A phenylalanine on a loop of the target, a bacterial DUF4143 domain-containing protein, lies against two helices of an 81-residue starting minibinder. Nearby, a binder strand pairs with a target strand rich in aromatic residues. All structures and binding effects here are computed predictions, with no experimental measurements behind them.

Target: MVPLWFWRTVQGTEVDLLVEHGGRLIAIETKFTENPDHSALKGIKALKRFYGEALFEKGYIACRTQSPFPLDKDVEALPVSHIDQYLE

Starting binder: MITLDELGREVLERVLEALAGEDDEDHNLIRVKPKGNSLEFIKFILKFMHFILENIGKLDTDEEKEEAADEVVDEVVEEFS

Co-folded model of the target and the binder:
């Protein structure tokens, strides 16, 4: 069984879903938009500052885009309609 | 008027809170314990929420949208708890 969490700070910063993989964290955010911008990285950037980049593996923004595109060096927007193709 | 993103955020948070287990030593990491396979839950919640919220977004009033969202939360929690 794959461990699953969500992450929240007292300041209200959140990451929707975290999955543990090989001792590191994979973050999954969801945005109900076709074209997320860099503001969608807010939670993941906070997560990386909190735990350190060594514990962070990859981030995904599940959204209504038609094809995958990078949002950051280690964060990718993914089409929610094809999410099966990108998650284990 | 509530946006689809605001409504989707609310639904997701309520589902995750309802399925939350006990925290360990790190109070910022809240374990989620859906019944069954966690990966299948992730795929389901992402795809289902986007589909259902699009349909809820077609309703005329914020009150109708919130009522429908409440029903979605209840159904998903019952299915996975």
């Amino acid at each position: 069984m794959v461990p699953l969490w969500f992450w929240r700070t007292v300041q209200g910063t959140e990451v929707d879903l975290l999955v543990e993989h090989g001792g590191r964290l994979i973050a999954i955010e969801t945005k109900f938009t076709e074209n997320p911008d860099h503001s969608a990285l807010k939670g993941i950037k906070a997560l990386k500052r909190f735990y350190g980049e060594a514990l962070f593996e990859k981030g995904y923004i599940a959204c209504r885009t038609q094809s995958p595109f990078p949002l950051d060096k280690d964060v990718e927007a993914l089409p929610v309609s094809h999410i099966d193709q990108y998650l284990e | 008027m509530i946006t689809l993103d605001e409504l989707g955020r609310e639904v997701l948070e309520r589902v995750l809170e309802a399925l939350a287990g006990e925290d360990d030593e790190d109070h910022n990491l809240i374990r989620v314990k859906p019944k069954g396979n966690s990966l299948e839950f992730i795929k389901f919640i992402l795809k289902f929420m986007h589909f259902i919220l699009e349909n809820i977004g077609k309703l005329d009033t914020d009150e109708e949208k919130e009522e429908a969202a409440d029903e979605v939360v209840d159904e998903v929690v019952e299915e996975f708890s």

Each candidate edits the incumbent, the best binder so far, and is compared with it.

Q: Binder Arg9, in the first helix, forms a salt bridge with target Asp16 and hydrogen-bonds to Thr30. Loop residue Asn28 touches target Trp7 and bonds to Arg8's backbone. Would dropping R9N/N28E from the panel mean missing a better binder?

A: No, predicted binding is about the same, so the incumbent stays. Asn9 only grazes the target, while Glu28 keeps the backbone bond and rests against target Arg8, Thr9 and Phe50. Losses and gains may cancel.

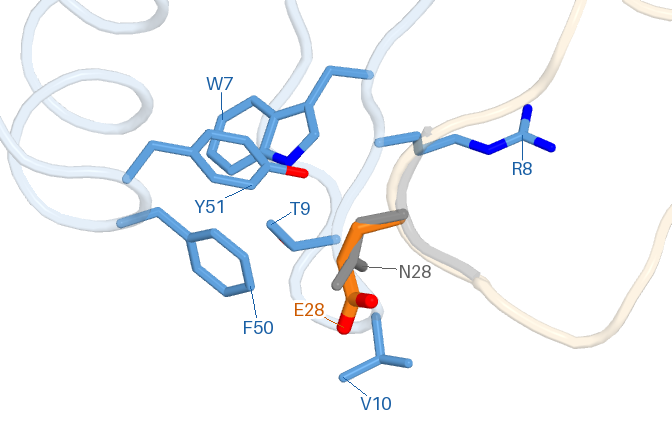
N28E near target Trp7, Arg8, Thr9 and Phe50, with the old side chain gray, the new one orange and target residues blue. In every panel, a dashed line is a polar contact in that particular model; only those that persist from model to model count as bonds in the text.

Q: Binder Glu13, in the first helix, sits near the like-charged target Glu14. His50, in the second, hydrogen-bonds to target Thr30 and touches Phe32, Cys63 and Val80. Does the binder bind better with E13R/H50F?

A: Yes, it is predicted to, and this becomes the incumbent. Phe50 trades the hydrogen bond for wider packing, adding target Thr30, Lys31, Ala62 and Arg64. A nonpolar ring probably suits this largely hydrophobic pocket. Arg13 removes the acidic pairing but lies against target Arg8, another like charge.

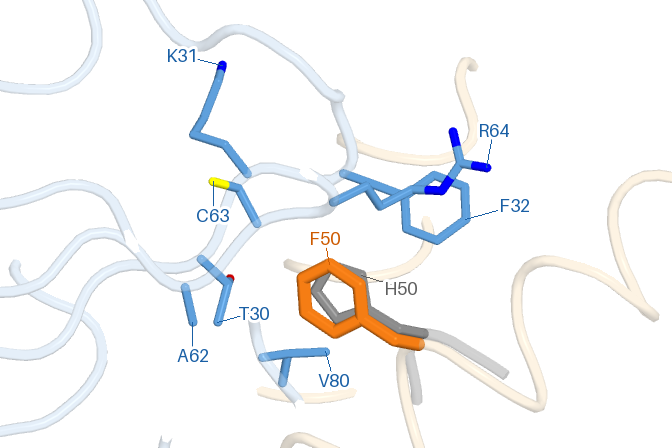
H50F among target Thr30, Phe32, Cys63 and Val80.

Q: Binder Val32, just past the strand, contacts target Leu4, Trp5 and Phe6. Leu39, in the second helix, touches target Val2 and Leu87. With V32A/L39F, is binding tightened or loosened?

A: Greatly loosened, by the look of the prediction. Ala32 keeps its backbone bond but reaches only target Leu4, and Phe39 shifts to target His21. Lost hydrophobic packing at both positions is the likely cause.

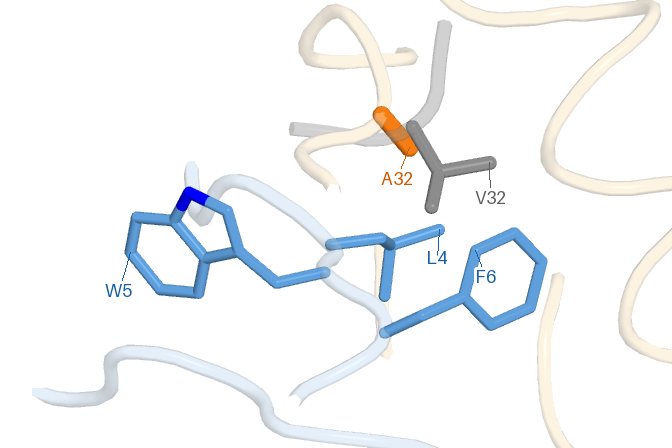
V32A beside target Leu4, Trp5 and Phe6.

Q: Binder Arg31, on the strand, lies against target Pro3 and Trp5, and Leu46, in the second helix, against target Ile83. Could R31Y/L46G cost the binder some grip?

A: Yes, the modelled grip loosens. Tyr31 retains only target Trp5, and Gly46 scarcely reaches the target. Glycine probably leaves a gap and may destabilize the helix.

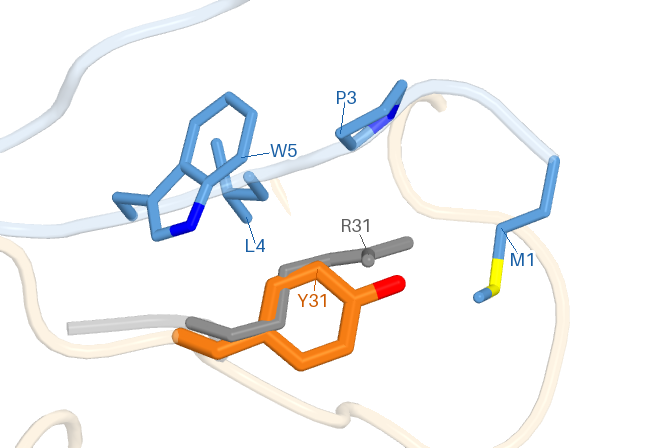
R31Y beside target Pro3 and Trp5.

Q: In the binder's first helix, Gly8 makes no consistent contact and Glu17 forms a salt bridge with target Arg8. Is G8L/E17D worth making?

A: Probably, yes. A gain in binding is predicted, and both edits carry forward. Leu8 nestles against target Thr30, Lys31 and Phe32, while Asp17 preserves the bridge. Filling empty space with a helix-friendly side chain is a plausible reason, though neither edit is tested alone.

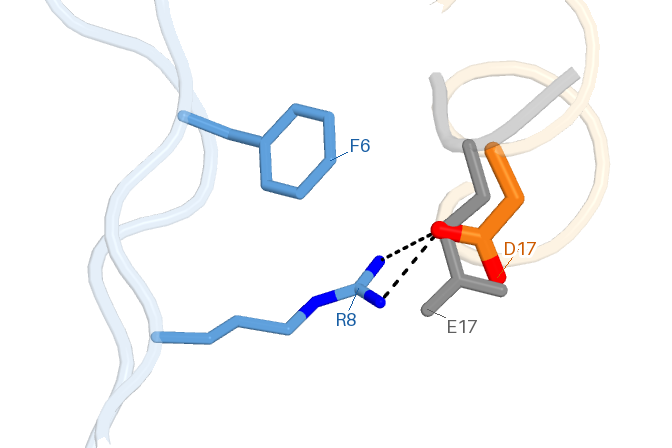
E17D near target Phe6 and Arg8.

Q: Binder Leu16, in the first helix, touches target Phe6 and Leu17, while Arg31 touches target Pro3 and Trp5. Would L16V/R31I count as affinity-maturing?

A: No, predicted affinity erodes sharply. No reliable bound arrangement emerges, so contacts cannot explain the result. Valine's shorter reach and poorer fit to helices might contribute.

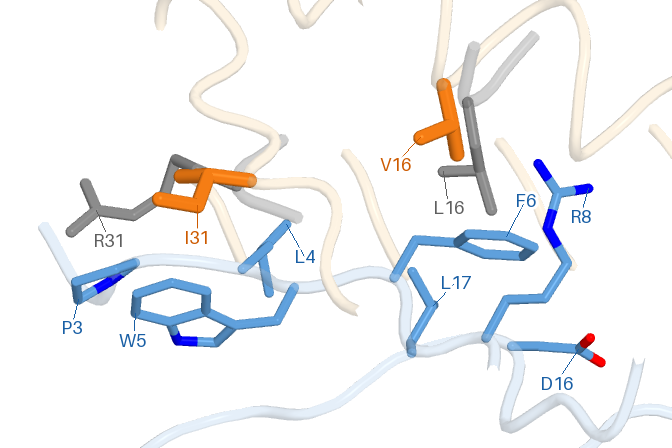
L16V/R31I with target Pro3, Trp5, Phe6 and Leu17.

Q: Binder Leu4, in the first helix, touches target Phe32. Strand residue Ile30 rests on target Phe6 and bonds to its backbone. Would discarding L4W/I30E mean losing a better binder?

A: No, drop it; predicted binding declines steeply. The model cannot place this binder with confidence. A charge against the nonpolar target Phe6 may be costly, as may tryptophan's bulk.

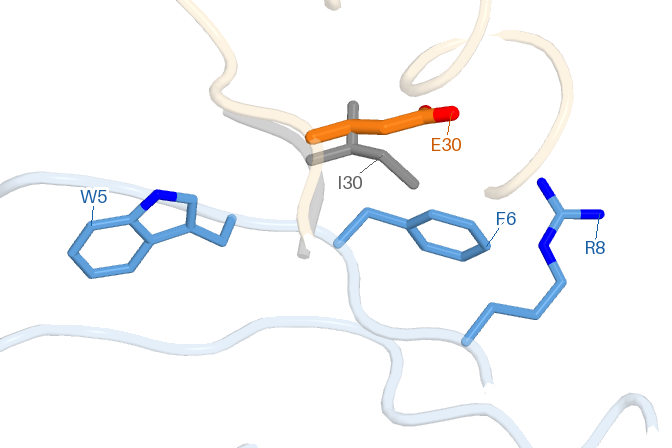
I30E near target Trp5, Phe6 and Arg8.

Q: Binder Leu46 touches target Ile83, and binder Phe50 fills the pocket by target Phe32. Is binding better with L46I/F50L?

A: No, it is predicted to be worse. Ile46 moves to target Thr30 and Val80, and Leu50 keeps only target Phe32 and Val80. Leucine probably underfills the pocket.

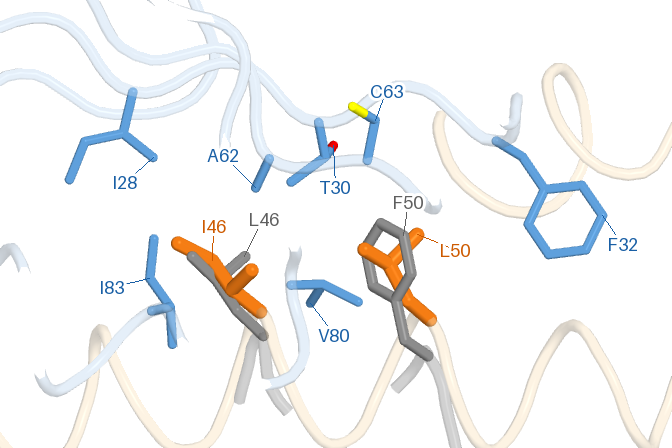
L46I/F50L among target Thr30, Phe32, Val80 and Ile83.

Q: Binder Asp17 pairs with target Arg8, and binder Phe50 spans the pocket from target Thr30 to Val80. Does D17E/F50H, restoring two starting residues, tighten or loosen binding?

A: It loosens it in the model. Glu17 keeps the salt bridge. His50 regains its hydrogen bond to target Thr30 but packs against only Phe32 and Val80, suggesting that broad contact is worth more here than that bond.

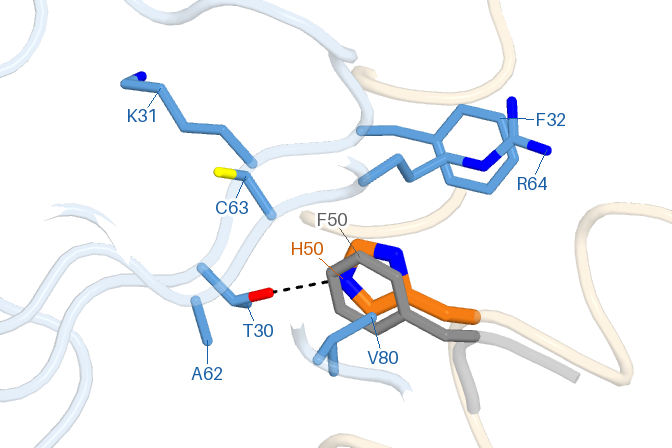
F50H among target Thr30, Phe32 and Val80.

Q: In the incumbent, Arg13 lies against target Arg8 and forms a salt bridge with Glu14, while binder Leu39 touches target Val2. Could R13L/L39I weaken the hold?

A: Yes, the predicted hold weakens. Ile39 keeps target Val2 and adds Leu87. Leu13 touches target Glu14 but cannot pair with its charge, which may explain the decline.

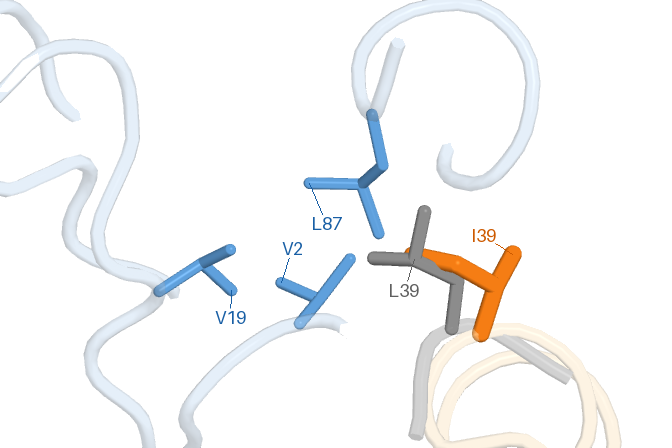
L39I near target Val2 and Leu87.

Q: On the binder's strand, Leu29 lies against target Trp5 and Trp7, and Arg31 against Pro3 and Trp5. Is L29Q/R31K worth it?

A: Probably not; binding is predicted to fall a long way, with no dependable placement to inspect. Polar glutamine may cover the tryptophans poorly, and lysine keeps arginine's charge without its flat end group.

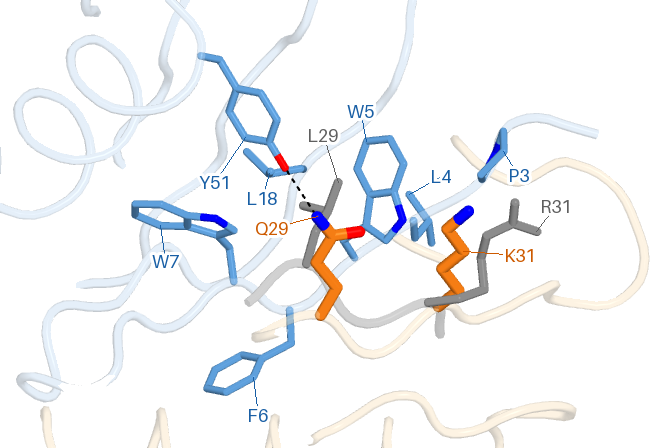
L29Q/R31K with target Pro3, Trp5 and Trp7.

Q: Binder Leu8 and Phe50 both contact target Thr30, Lys31 and Phe32, with Phe50 also reaching Cys63, Arg64 and Val80. Would L8F/F50Y mature affinity?

A: No, computed affinity erodes. Phe8 loses target Lys31. Tyr50 hydrogen-bonds to that residue's backbone but packs against only target Phe32 and Val80. The larger side chains seem to fit less closely.

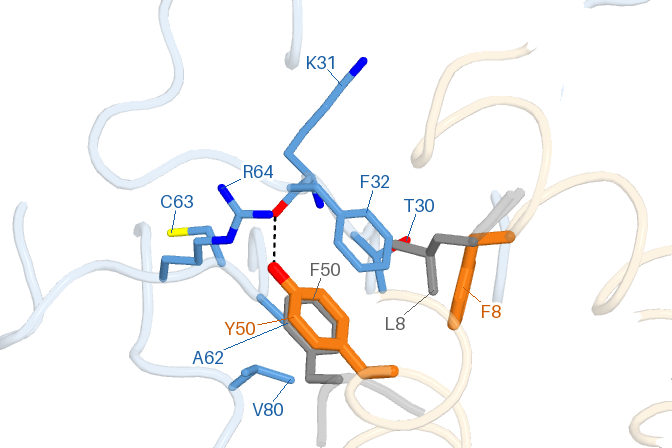
L8F/F50Y around target Thr30, Lys31, Phe32 and Val80.

Q: Binder Asn28 touches target Trp7, Arg8 and Thr9, and binder Phe50 occupies its pocket. Would leaving out N28L/F50W mean overlooking a better binder?

A: No; predicted binding is far weaker. Leu28 keeps the backbone bond to target Arg8 but packs against only the target's Phe50. Trp50 retains most pocket contacts, losing target Thr30 and adding Ala62. These changes do not readily explain so large a drop.

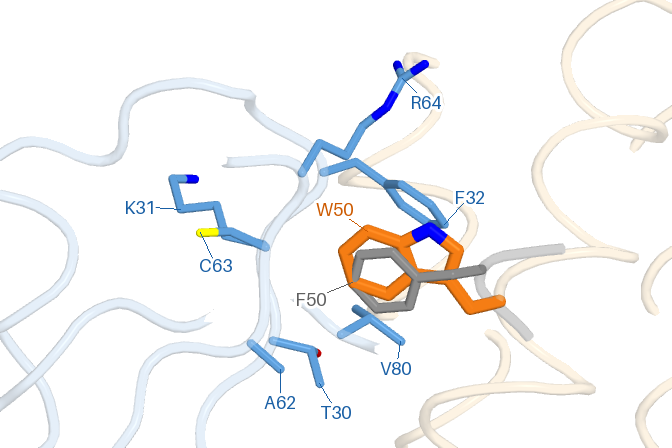
F50W among target Thr30, Phe32, Ala62 and Val80.

Q: Binder Leu4 touches target Phe32, and Asn28 bonds to target Arg8's backbone. Does L4M/N28P improve binding?

A: No, the prediction is much worse. Met4 and Pro28 keep those interactions, but binder Arg9 loses its hydrogen bonds to target Thr30. Rigid proline may strain the loop, though the cause is unclear.

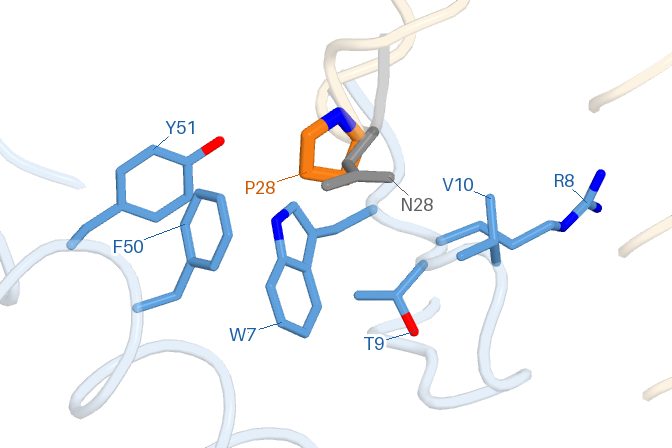
N28P near target Trp7, Arg8, Thr9 and Phe50.

Q: Binder Leu8 contacts target Thr30, Lys31 and Phe32, and binder Val32 contacts target Leu4, Trp5 and Phe6. Is binding tighter or looser with L8Y/V32I?

A: Looser, as modelled. Ile32 keeps valine's contacts. Tyr8 loses target Lys31, and binder Asp5 loses its salt bridge to that lysine. Both also happen with Phe8, hinting that a ring crowds this spot.

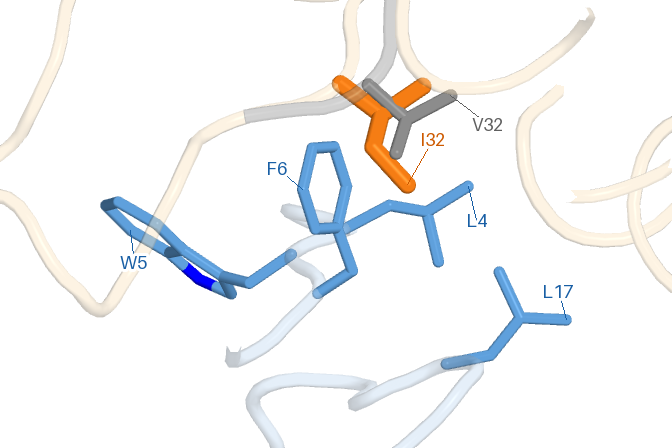
V32I beside target Leu4, Trp5 and Phe6.

Q: Binder Leu12, in the first helix, touches target Asp16, and Lys43, in the second, touches target Ile83 and Asp84. Could L12F/K43R cost some grip?

A: Yes, the grip is expected to loosen. Phe12 adds target Leu17 and Thr30, and Arg43 gains a salt bridge with Asp84 while losing Ile83. Binder Leu16 and Ile42 both lose target Leu17, so the new ring may displace useful packing.

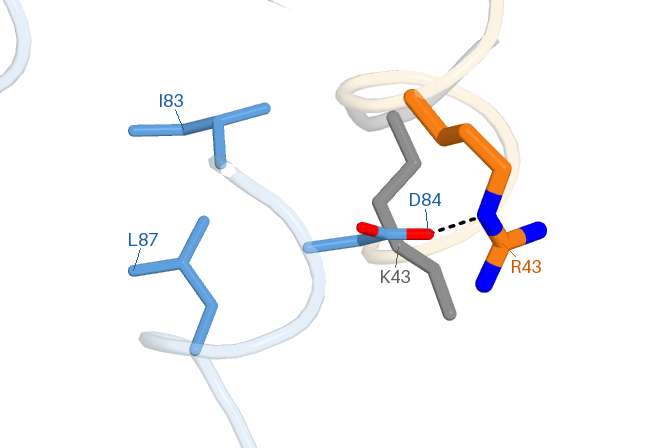
K43R near target Ile83 and Asp84.

Q: Binder Arg9 forms salt bridges with target Glu14 and Asp16 and hydrogen-bonds to Thr30. Binder Asn28 touches target Trp7, Arg8 and Thr9. Is R9K/N28G worthwhile?

A: Probably, yes. Binding is predicted to improve, and this becomes the incumbent. Lys9 keeps target Asp16 and Thr30 and swaps Glu14 for Glu29. Gly28 retains only the backbone bond to target Arg8, but binder His27 gains contacts with target Trp7 and Phe50. Glycine may let the loop settle closer.

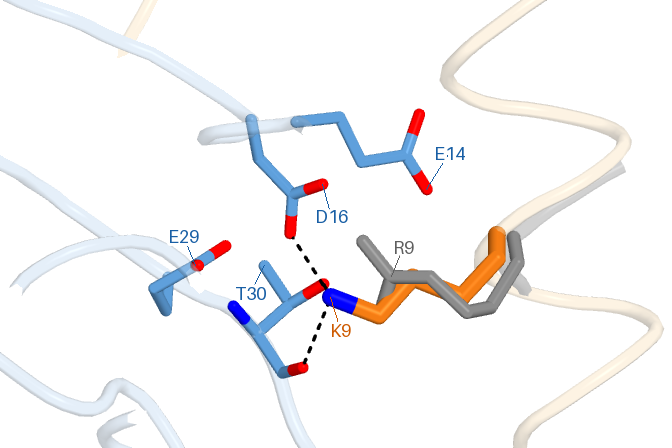
R9K among target Glu14, Asp16, Glu29 and Thr30.

This candidate is the overall best, carrying G8L/R9K/E13R/E17D/N28G/H50F, and is predicted to bind far better than the start.

Final binder: MITLDELLKEVLRRVLDALAGEDDEDHGLIRVKPKGNSLEFIKFILKFMFFILENIGKLDTDEEKEEAADEVVDEVVEEFS

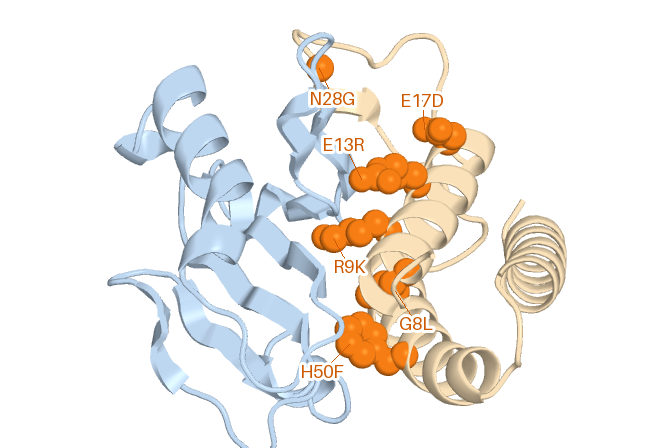
The final complex, with the target pale blue, the binder pale orange and side chains that differ from the start as orange spheres.

Because edits come in pairs, individual preferences remain inferences. Around target Phe32, the predictions favor phenylalanine at binder position 50 and leucine at 8. Along the target's aromatic strand, they favor backbone pairing, covered by binder Leu16, Leu29, Ile30, Arg31 and Val32, with a flexible glycine at 28. Binder Leu46 supplies nonpolar contact with target Ile83.

They also favor matched charges: lysine at binder 9 for target Asp16 and Glu29, arginine at 13 for Glu14, and aspartate at 17 for Arg8. They weigh against rings at binder 8 or 12, polar residues at 29 or 30, shrinking 16, 32 or 46, leucine or proline at 28, and replacing Arg31 or Phe50.